The starting design is a helical minibinder of 86 residues, set against a PTS EIIA type-4 domain-containing protein from Lachnospiraceae.

Target sequence: MTGIIVTGHGTFPEGILSAVSLVAGKPDNTEAVNFEMGQSSEDLKDSMAKAMESLEGDEILILADLVGGTPFNTAAALRKARTDKRIKVIAGVNMAAMVEAVFSRPMYGLDELAVALLAAGREGLRDLDALDSEEEAPEFEDGL

Starting design: SNKEVAKAFKEILKKISDKASEDQAYAILLVLNRHARSKEEFKKIAKTLVKQFTKQNGVPLTDEEIDEFAEEMWEEYKEIRRREKQ

Predicted complex (target, then binder):
Amino acid sequence: MTGIIVTGHGTFPEGILSAVSLVAGKPDNTEAVNFEMGQSSEDLKDSMAKAMESLEGDEILILADLVGGTPFNTAAALRKARTDKRIKVIAGVNMAAMVEAVFSRPMYGLDELAVALLAAGREGLRDLDALDSEEEAPEFEDGL
Amino acid sequence: SNKEVAKAFKEILKKISDKASEDQAYAILLVLNRHARSKEEFKKIAKTLVKQFTKQNGVPLTDEEIDEFAEEMWEEYKEIRRREKQ
Repeated sequence: MTGIIVTGHGTFPEGILSAVSLVAGKPDNTEAVNFEMGQSSEDLKDSMAKAMESLEGDEILILADLVGGTPFNTAAALRKARTDKRIKVIAGVNMAAMVEAVFSRPMYGLDELAVALLAAGREGLRDLDALDSEEEAPEFEDGL
Repeated sequence: SNKEVAKAFKEILKKISDKASEDQAYAILLVLNRHARSKEEFKKIAKTLVKQFTKQNGVPLTDEEIDEFAEEMWEEYKEIRRREKQ
């Protein structure tokens, strides 16, 4: 099962993981890594590497708050350094992307999971005024 | 409707814990609507929710019990969606 690291500024990682726990239950193989005032980028790198060692398996999804920020850049550097792991780094994570990642990772490998959570995250940022008036139900193979 | 399905899922989860919420059920339904196109896919996602839910609430269930709750979720989903097609 893909390991997940959520990282970002302040307590964003702990905060979003707290929200996920309320709607999806506490996710296994998942760690939050905060980047707080007073930490250097080297401190963050050490925290992120430690979180990575606590995760099971060789596939890791690192979810950052902001593209181009220090947590994102640190994750990119760690991906380059850790040739023993398959690592995807995705930024701009929101609640919809988190919920998707947690529920869908038992069914998907790392690459498919990344595609799915990106779709869910993009679709999850919605304007109330633009919501469709009709609900769509999926079509099942047996004609449901 | 999604609302009917979420309500049905909440009632199933309440058999495990009074802390079940409609928001939890709705979050699962959103993932199911996106991905599940067979009973097998549906149950895999549903079992993940039930397993996480039981751990969070300190209610240990066997894998067989988890499968039974996921099956019940499937049966309610199927029945509600079949009625909507009529």

Binder helices 2 and 3 cover a largely hydrophobic patch formed by target Val23, Phe103 and Met107, with acidic target Glu100 alongside. Helix 4 and the loop after helix 2 hold the target's C-terminal tail, including its Phe140 and Leu144. All structures and outcomes here are computed predictions rather than measurements, and real binding may differ.

Each variant is made from, and compared with, the template: the best design so far. Residues belong to the binder unless marked as the target's.

## Position 27

How does Ala27Lys fare in helix 2?

Result: It underperforms the template in silico. Ala27 rests against target Val23, whereas the lysine variant cannot be placed on the target with confidence. A long, charged side chain probably fits poorly in this nonpolar spot.

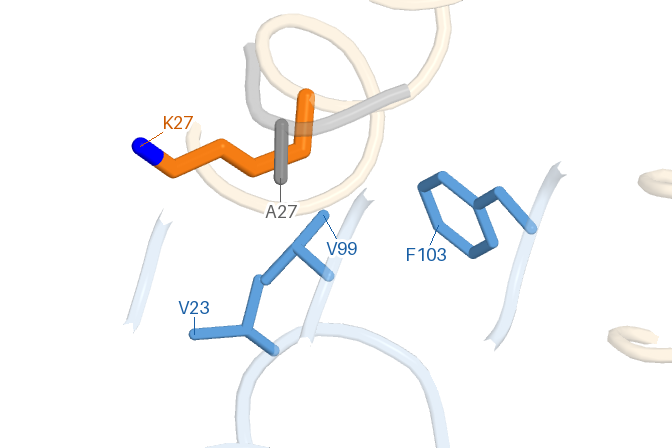
Ala27Lys, with the old side chain in gray, the new one in orange, and target Val23, Val99 and Phe103 in blue. Only one of the repeated predictions is pictured each time, with dashes for its possible hydrogen bonds; the description keeps to bonds found in a majority of the models.

## Positions 31, 38 and 48

What happens with Val31Tyr, Ser38Thr and Thr48Val together?

Result: This variant far outperforms the template in silico and replaces it. In helix 2, Val31 meets only target Phe103, while tyrosine also reaches target Glu100 and Met107 and hydrogen-bonds to target Ser104. Val48 in helix 3 settles against target Pro106 and Met107, and loop residue Thr38 against target Glu141; their predecessors only graze the surface. Fuller coverage probably outweighs the hydrogen bonds lost by Gln24 and Lys44, though no single mutation can take the credit.

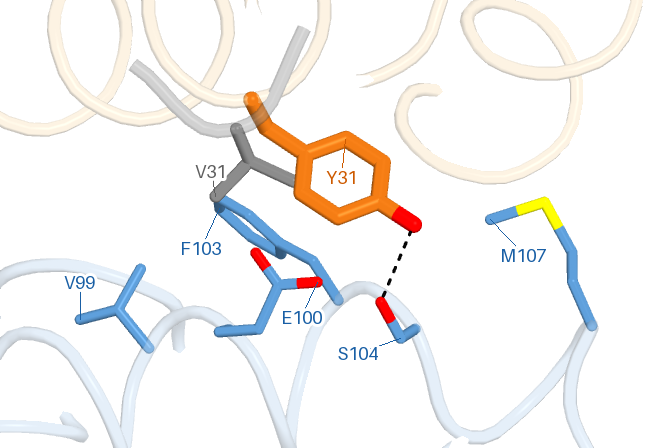
Val31Tyr with target Glu100, Phe103, Ser104 and Met107.

## Positions 23 and 27

What do Asp23Asn and Ala27Val do in helix 2?

Result: The pair underperforms in silico. Position 23 stays marginal. Val27 keeps alanine's contact with target Phe103 and adds target Val23, but Gln52 and Lys85 lose hydrogen bonds to the target backbone. As with lysine, extra bulk at 27 may disturb the fit.

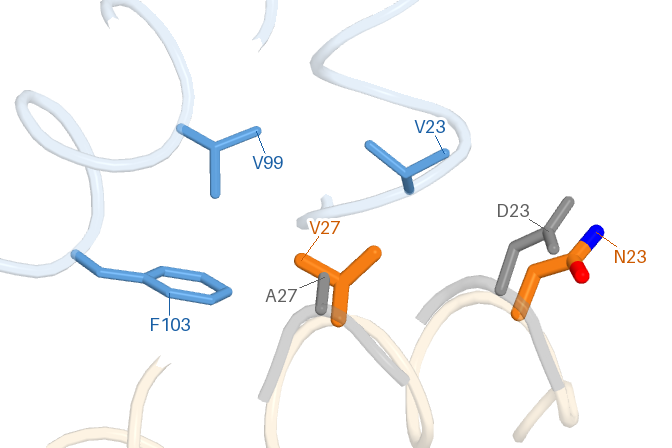
Ala27Val and Asp23Asn with target Val23, Val99 and Phe103.

## Positions 2 and 56

What follows from replacing two amides through Asn2Tyr and Gln56Ile?

Result: The variant underperforms in silico. In helix 1, Tyr2 trades a hydrogen bond with target Glu135 for contact with target Ala137. In helix 3, Ile56 still meets target Gly25 but loses glutamine's hydrogen bond to the backbone of target Ala24. Either site may prefer a polar residue.

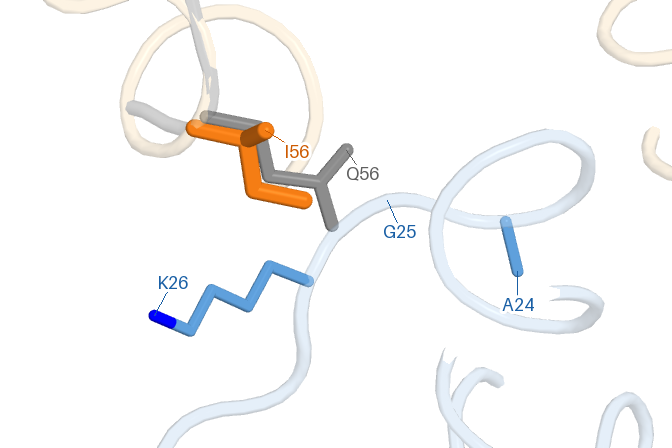
Gln56Ile with target Ala24, Gly25 and Lys26.

## Positions 45 and 56

How does helix 3 take Ile45Lys and Gln56Leu?

Result: In silico, this combination underperforms. Contacts with target Met107 and Gly25 persist, but the hydrogen bond from position 56 goes, and Ala36 slips off target Phe140. Placing a charge against methionine may be costly, as may losing polarity at 56.

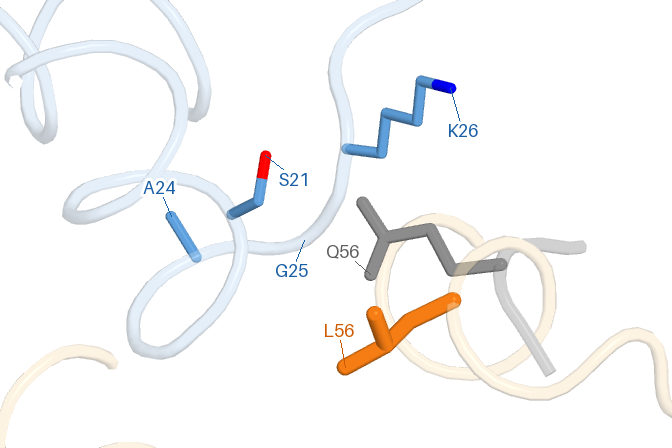
Gln56Leu with target Ser21, Ala24, Gly25 and Lys26.

## Position 52

What does Gln52Met do in the same helix?

Result: It outperforms the template in silico and is carried forward. Glutamine touches target Pro106 and hydrogen-bonds to the backbone of target Val102. Methionine gives up that bond and lies across target Val102, Phe103 and Pro106. Its flexible, nonpolar chain seems a better match for these hydrophobic neighbors.

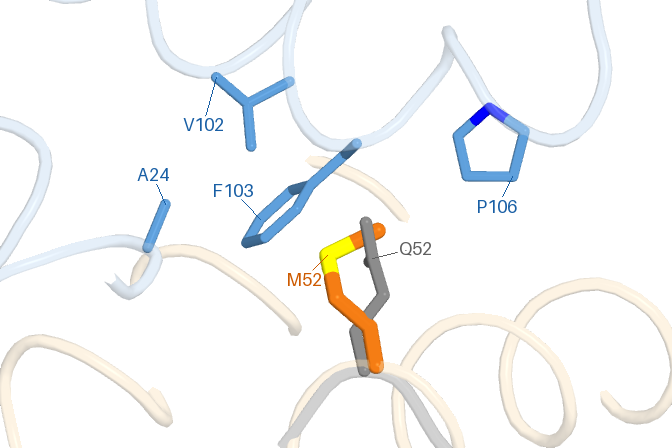
Gln52Met with target Val102, Phe103 and Pro106.

## Positions 37 and 81

What comes of Arg37Ile and Arg81Ile, both facing the target's tail?

Result: Together they underperform in silico. Loop residue Arg37 lies against target Pro138 and pairs backbone to backbone with target Glu141, whereas isoleucine only brushes the tail. Its branched side chain may shift the loop. In helix 4, Ile81 retains contact with target Ala137, and new contacts from Tyr77 and Lys85 apparently fail to compensate.

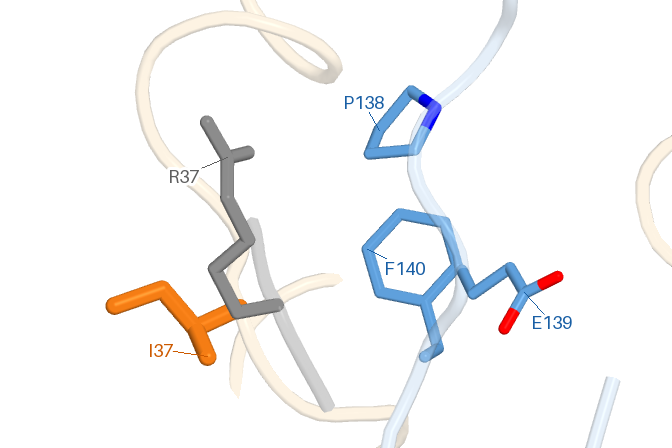
Arg37Ile with target Pro138, Glu139 and Phe140.

## Positions 28 and 54

How do Ile28Arg and Thr54Ala fare?

Result: The variant outperforms in silico and becomes the template. Arg28 in helix 2 preserves isoleucine's contact with target Phe103 and adds hydrogen bonds to the backbone of target Val23 and Ala24. Arginine plausibly suits the site because its stem can lie against a ring while its tip reaches carbonyl oxygens. Position 54 makes no lasting contact either way, but neighboring Lys55 gains a salt bridge to target Asp28, so both mutations may contribute.

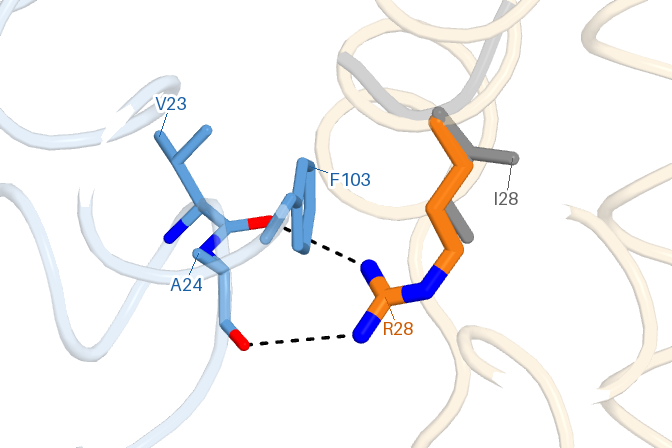
Ile28Arg with target Val23, Ala24 and Phe103.

## Positions 1, 56 and 81

What is the effect of Ser1Gly, Gln56Asn and Arg81His?

Result: The variant roughly matches the template in silico and is not adopted. Position 1 stays free, and His81 still meets target Ala137. Asn56 touches target Gly25 without the bond to target Ala24. That bond thus looks dispensable, and polarity may be the more useful property here.

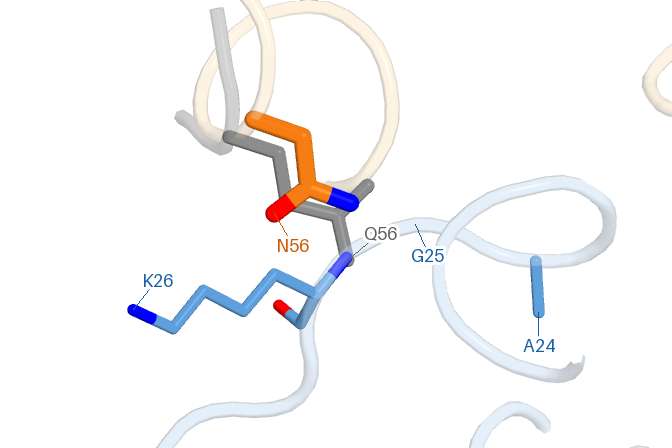
Gln56Asn with target Ala24, Gly25 and Lys26.

## Position 42

What happens when Phe42Arg puts a positive charge near the target's acidic tail?

Result: It underperforms by a wide margin in silico. Phe42 in helix 3 only skims target Phe140. Arginine forms a salt bridge with target Asp142, but Arg37 loses its backbone pairing with target Glu141. The new attraction may pull the tail out of place, or phenylalanine may support the binder's own fold.

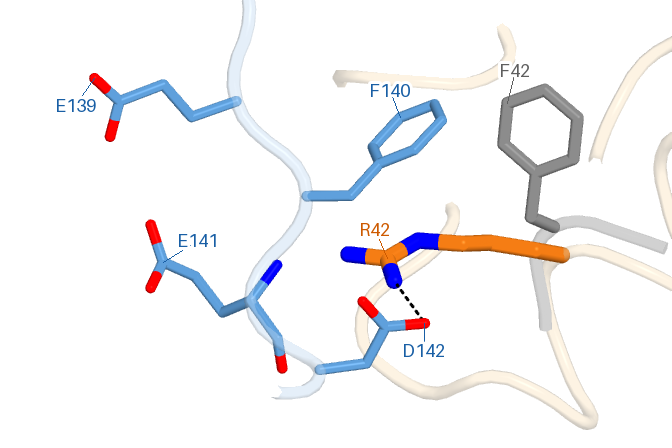
Phe42Arg with target Phe140, Glu141 and Asp142.

## Positions 1, 28 and 31

Where do Ser1Gly, Arg28Ile and Tyr31Phe lead?

Result: This variant greatly underperforms in silico. Ile28 and Phe31 maintain the packing but lose the hydrogen bonds to target Val23, Ala24 and Ser104. Since position 1 remains out of contact, the polar tips of arginine and tyrosine probably matter, though their shares cannot be separated.

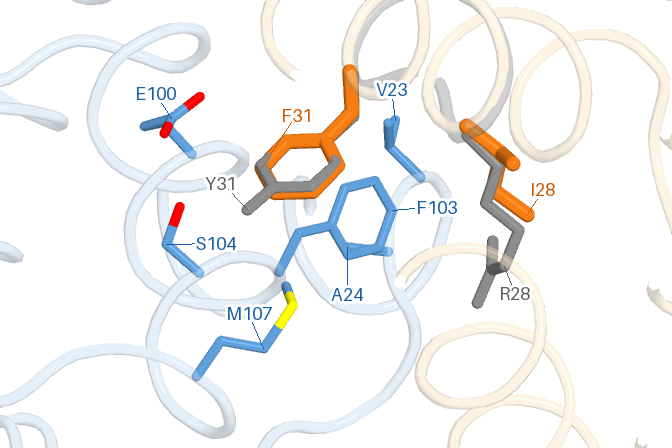
Tyr31Phe and Arg28Ile with target Val23, Ala24, Phe103 and Ser104.

## Positions 49 and 81

How does the design respond to Leu49Phe and Arg81Ala?

Result: It underperforms in silico. Phe49 in helix 3 meets target Phe103 as leucine does, but Met52 loses target Val102, perhaps through crowding. The short Ala81 no longer reaches target Ala137, and Lys85 releases the end of the tail. Either region could be responsible.

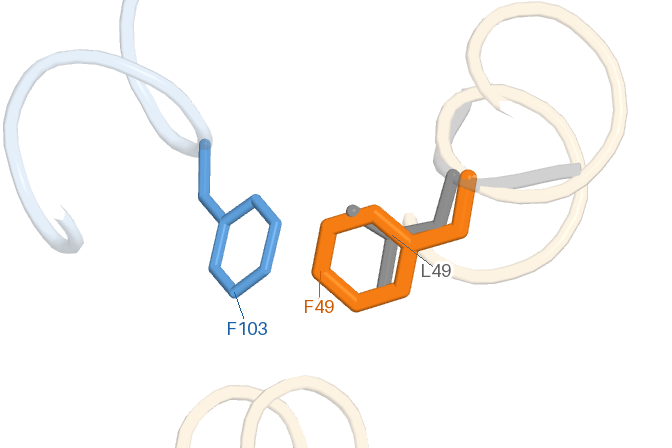
Leu49Phe with target Phe103.

## Positions 31, 34 and 77

What about Tyr31Trp, Arg34Asn and Tyr77Met?

Result: In silico, the trio underperforms heavily. Trp31 still hydrogen-bonds to target Ser104 and adds a bond to target Glu100, while Met77 stays on target Phe140. Asn34, however, loses arginine's salt bridge to target Glu100 and its contact with target Ala120. Removing that long, charged side chain is the likeliest cause, though it is not tested alone.

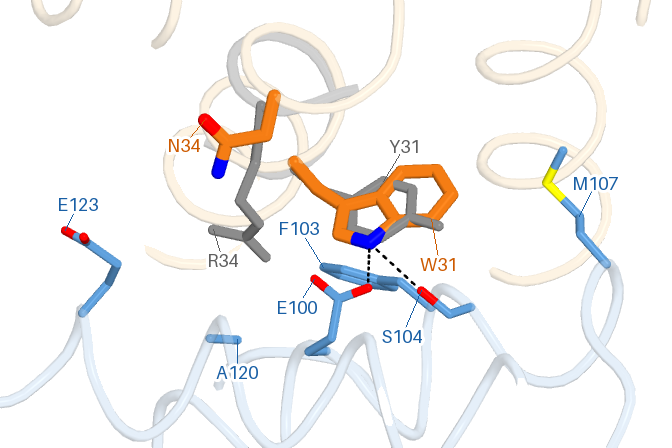
Tyr31Trp and Arg34Asn with target Glu100, Ser104 and Ala120.

## Position 1

What does Ser1Asn do at the N-terminus?

Result: It performs about level with the template in silico and is not kept. Serine has no stable partner and asparagine merely grazes target Glu135, suggesting that this position contributes little.

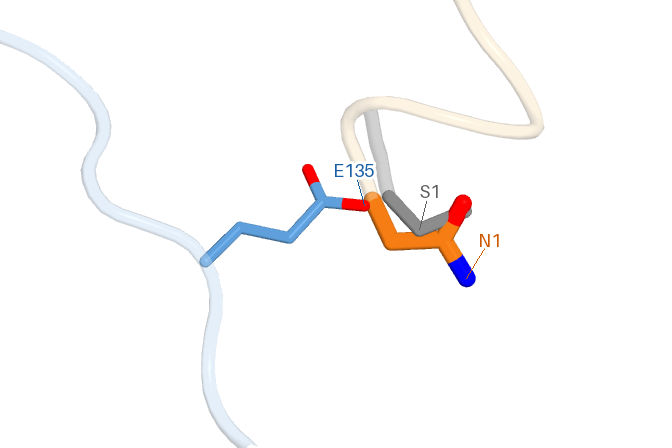
Ser1Asn with target Glu135.

## Positions 33 and 36

How do Asn33Arg and Ala36Gly fare where helix 2 runs into the loop?

Result: They underperform in silico. Position 33 shifts from target Pro138 to target Ala137, which Arg81 no longer touches. Position 36 makes only glancing contact either way. Arginine may displace Arg81, or glycine may loosen the loop.

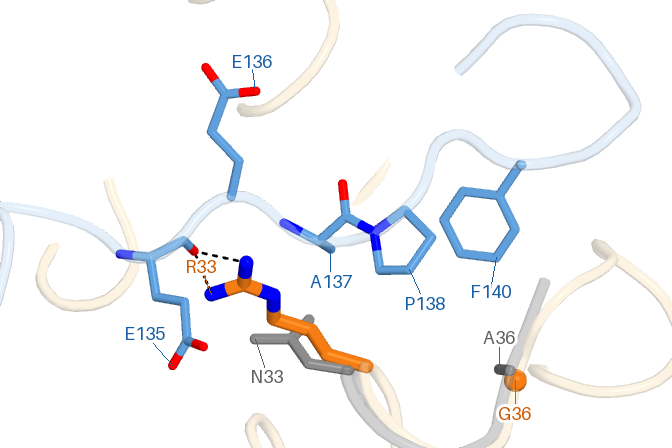
Asn33Arg and Ala36Gly with target Ala137, Pro138 and Phe140.

## Position 77

What happens when Tyr77Phe removes a hydroxyl from helix 4?

Result: The variant is about on par in silico, so the template stays. Both rings lie against target Phe140, and despite some reshuffling of nearby tail contacts, the hydroxyl appears unnecessary.

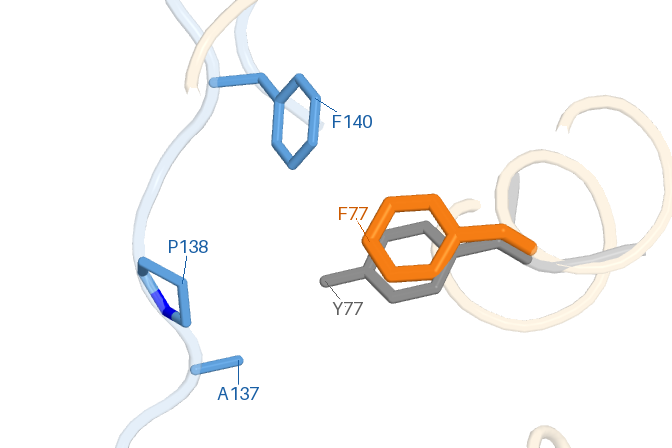
Tyr77Phe with target Ala137, Pro138 and Phe140.

## Positions 23, 36 and 55

What follows from Asp23Asn, Ala36Lys and Lys55Ala?

Result: The variant far underperforms the template in silico. Ala55 cannot form the salt bridge to target Asp28, Lys36 loses alanine's light touch on the tail, and Lys85 lets go of target Gly143 and Leu144. Position 23 remains peripheral. The lost charge pair and a disturbed tail may both contribute.

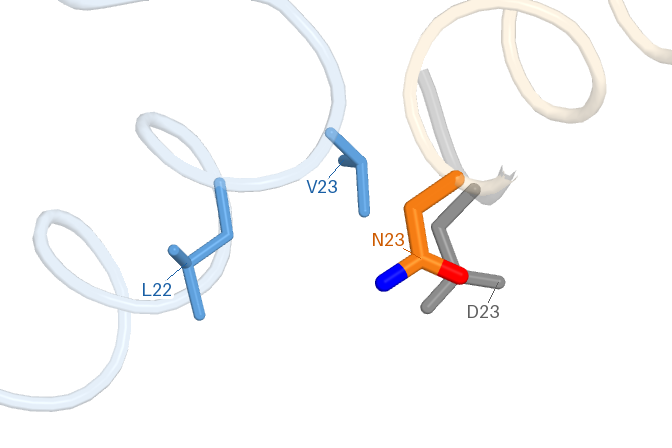
Asp23Asn with target Leu22 and Val23.

## What this target wants

The best design carries Ile28Arg, Val31Tyr, Ser38Thr, Thr48Val, Gln52Met and Thr54Ala. It far outperforms the starting design in silico, and its interface is predicted with confidence.

Final design: SNKEVAKAFKEILKKISDKASEDQAYARLLYLNRHARTKEEFKKIAKVLVKMFAKQNGVPLTDEEIDEFAEEMWEEYKEIRRREKQ

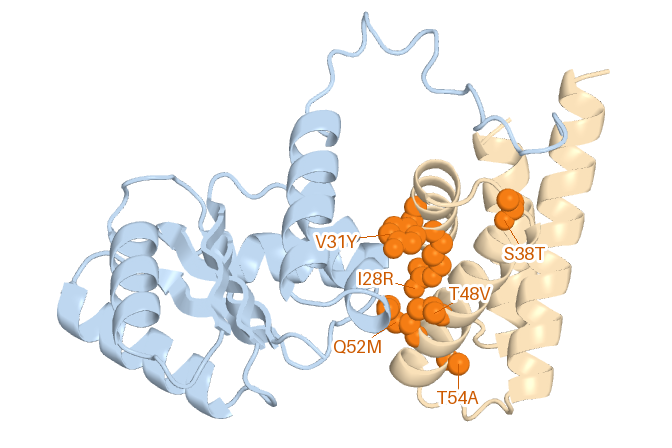
The final complex, with the target in pale blue, the binder in pale orange and side chains that differ from the start as orange spheres.

The predictions favor nonpolar side chains at 45, 48, 49 and 52, covering target Val102, Phe103, Pro106 and Met107. Of the retained mutations, only Gln52Met is tested alone. Beside this patch, they favor residues that both pack and hydrogen-bond, namely Arg28 and Tyr31, and positive charges at 34 and 55 opposite target Glu100 and Asp28. Position 56 appears to prefer a polar amide.

Along the target's tail, the favored arrangement keeps Arg37 paired with the backbone, Phe42 in place, an aromatic ring at 77, and Trp74, Lys78 and Lys85 against target Leu144.

The predictions discourage lysine at 27 and arginine at 42. Less certainly, since the mutations come in groups, they also discourage valine at 27, lysine at 45, phenylalanine at 49 and replacing Ala36. Above all, they favor adding contacts that leave the central packing and the hold on the tail intact.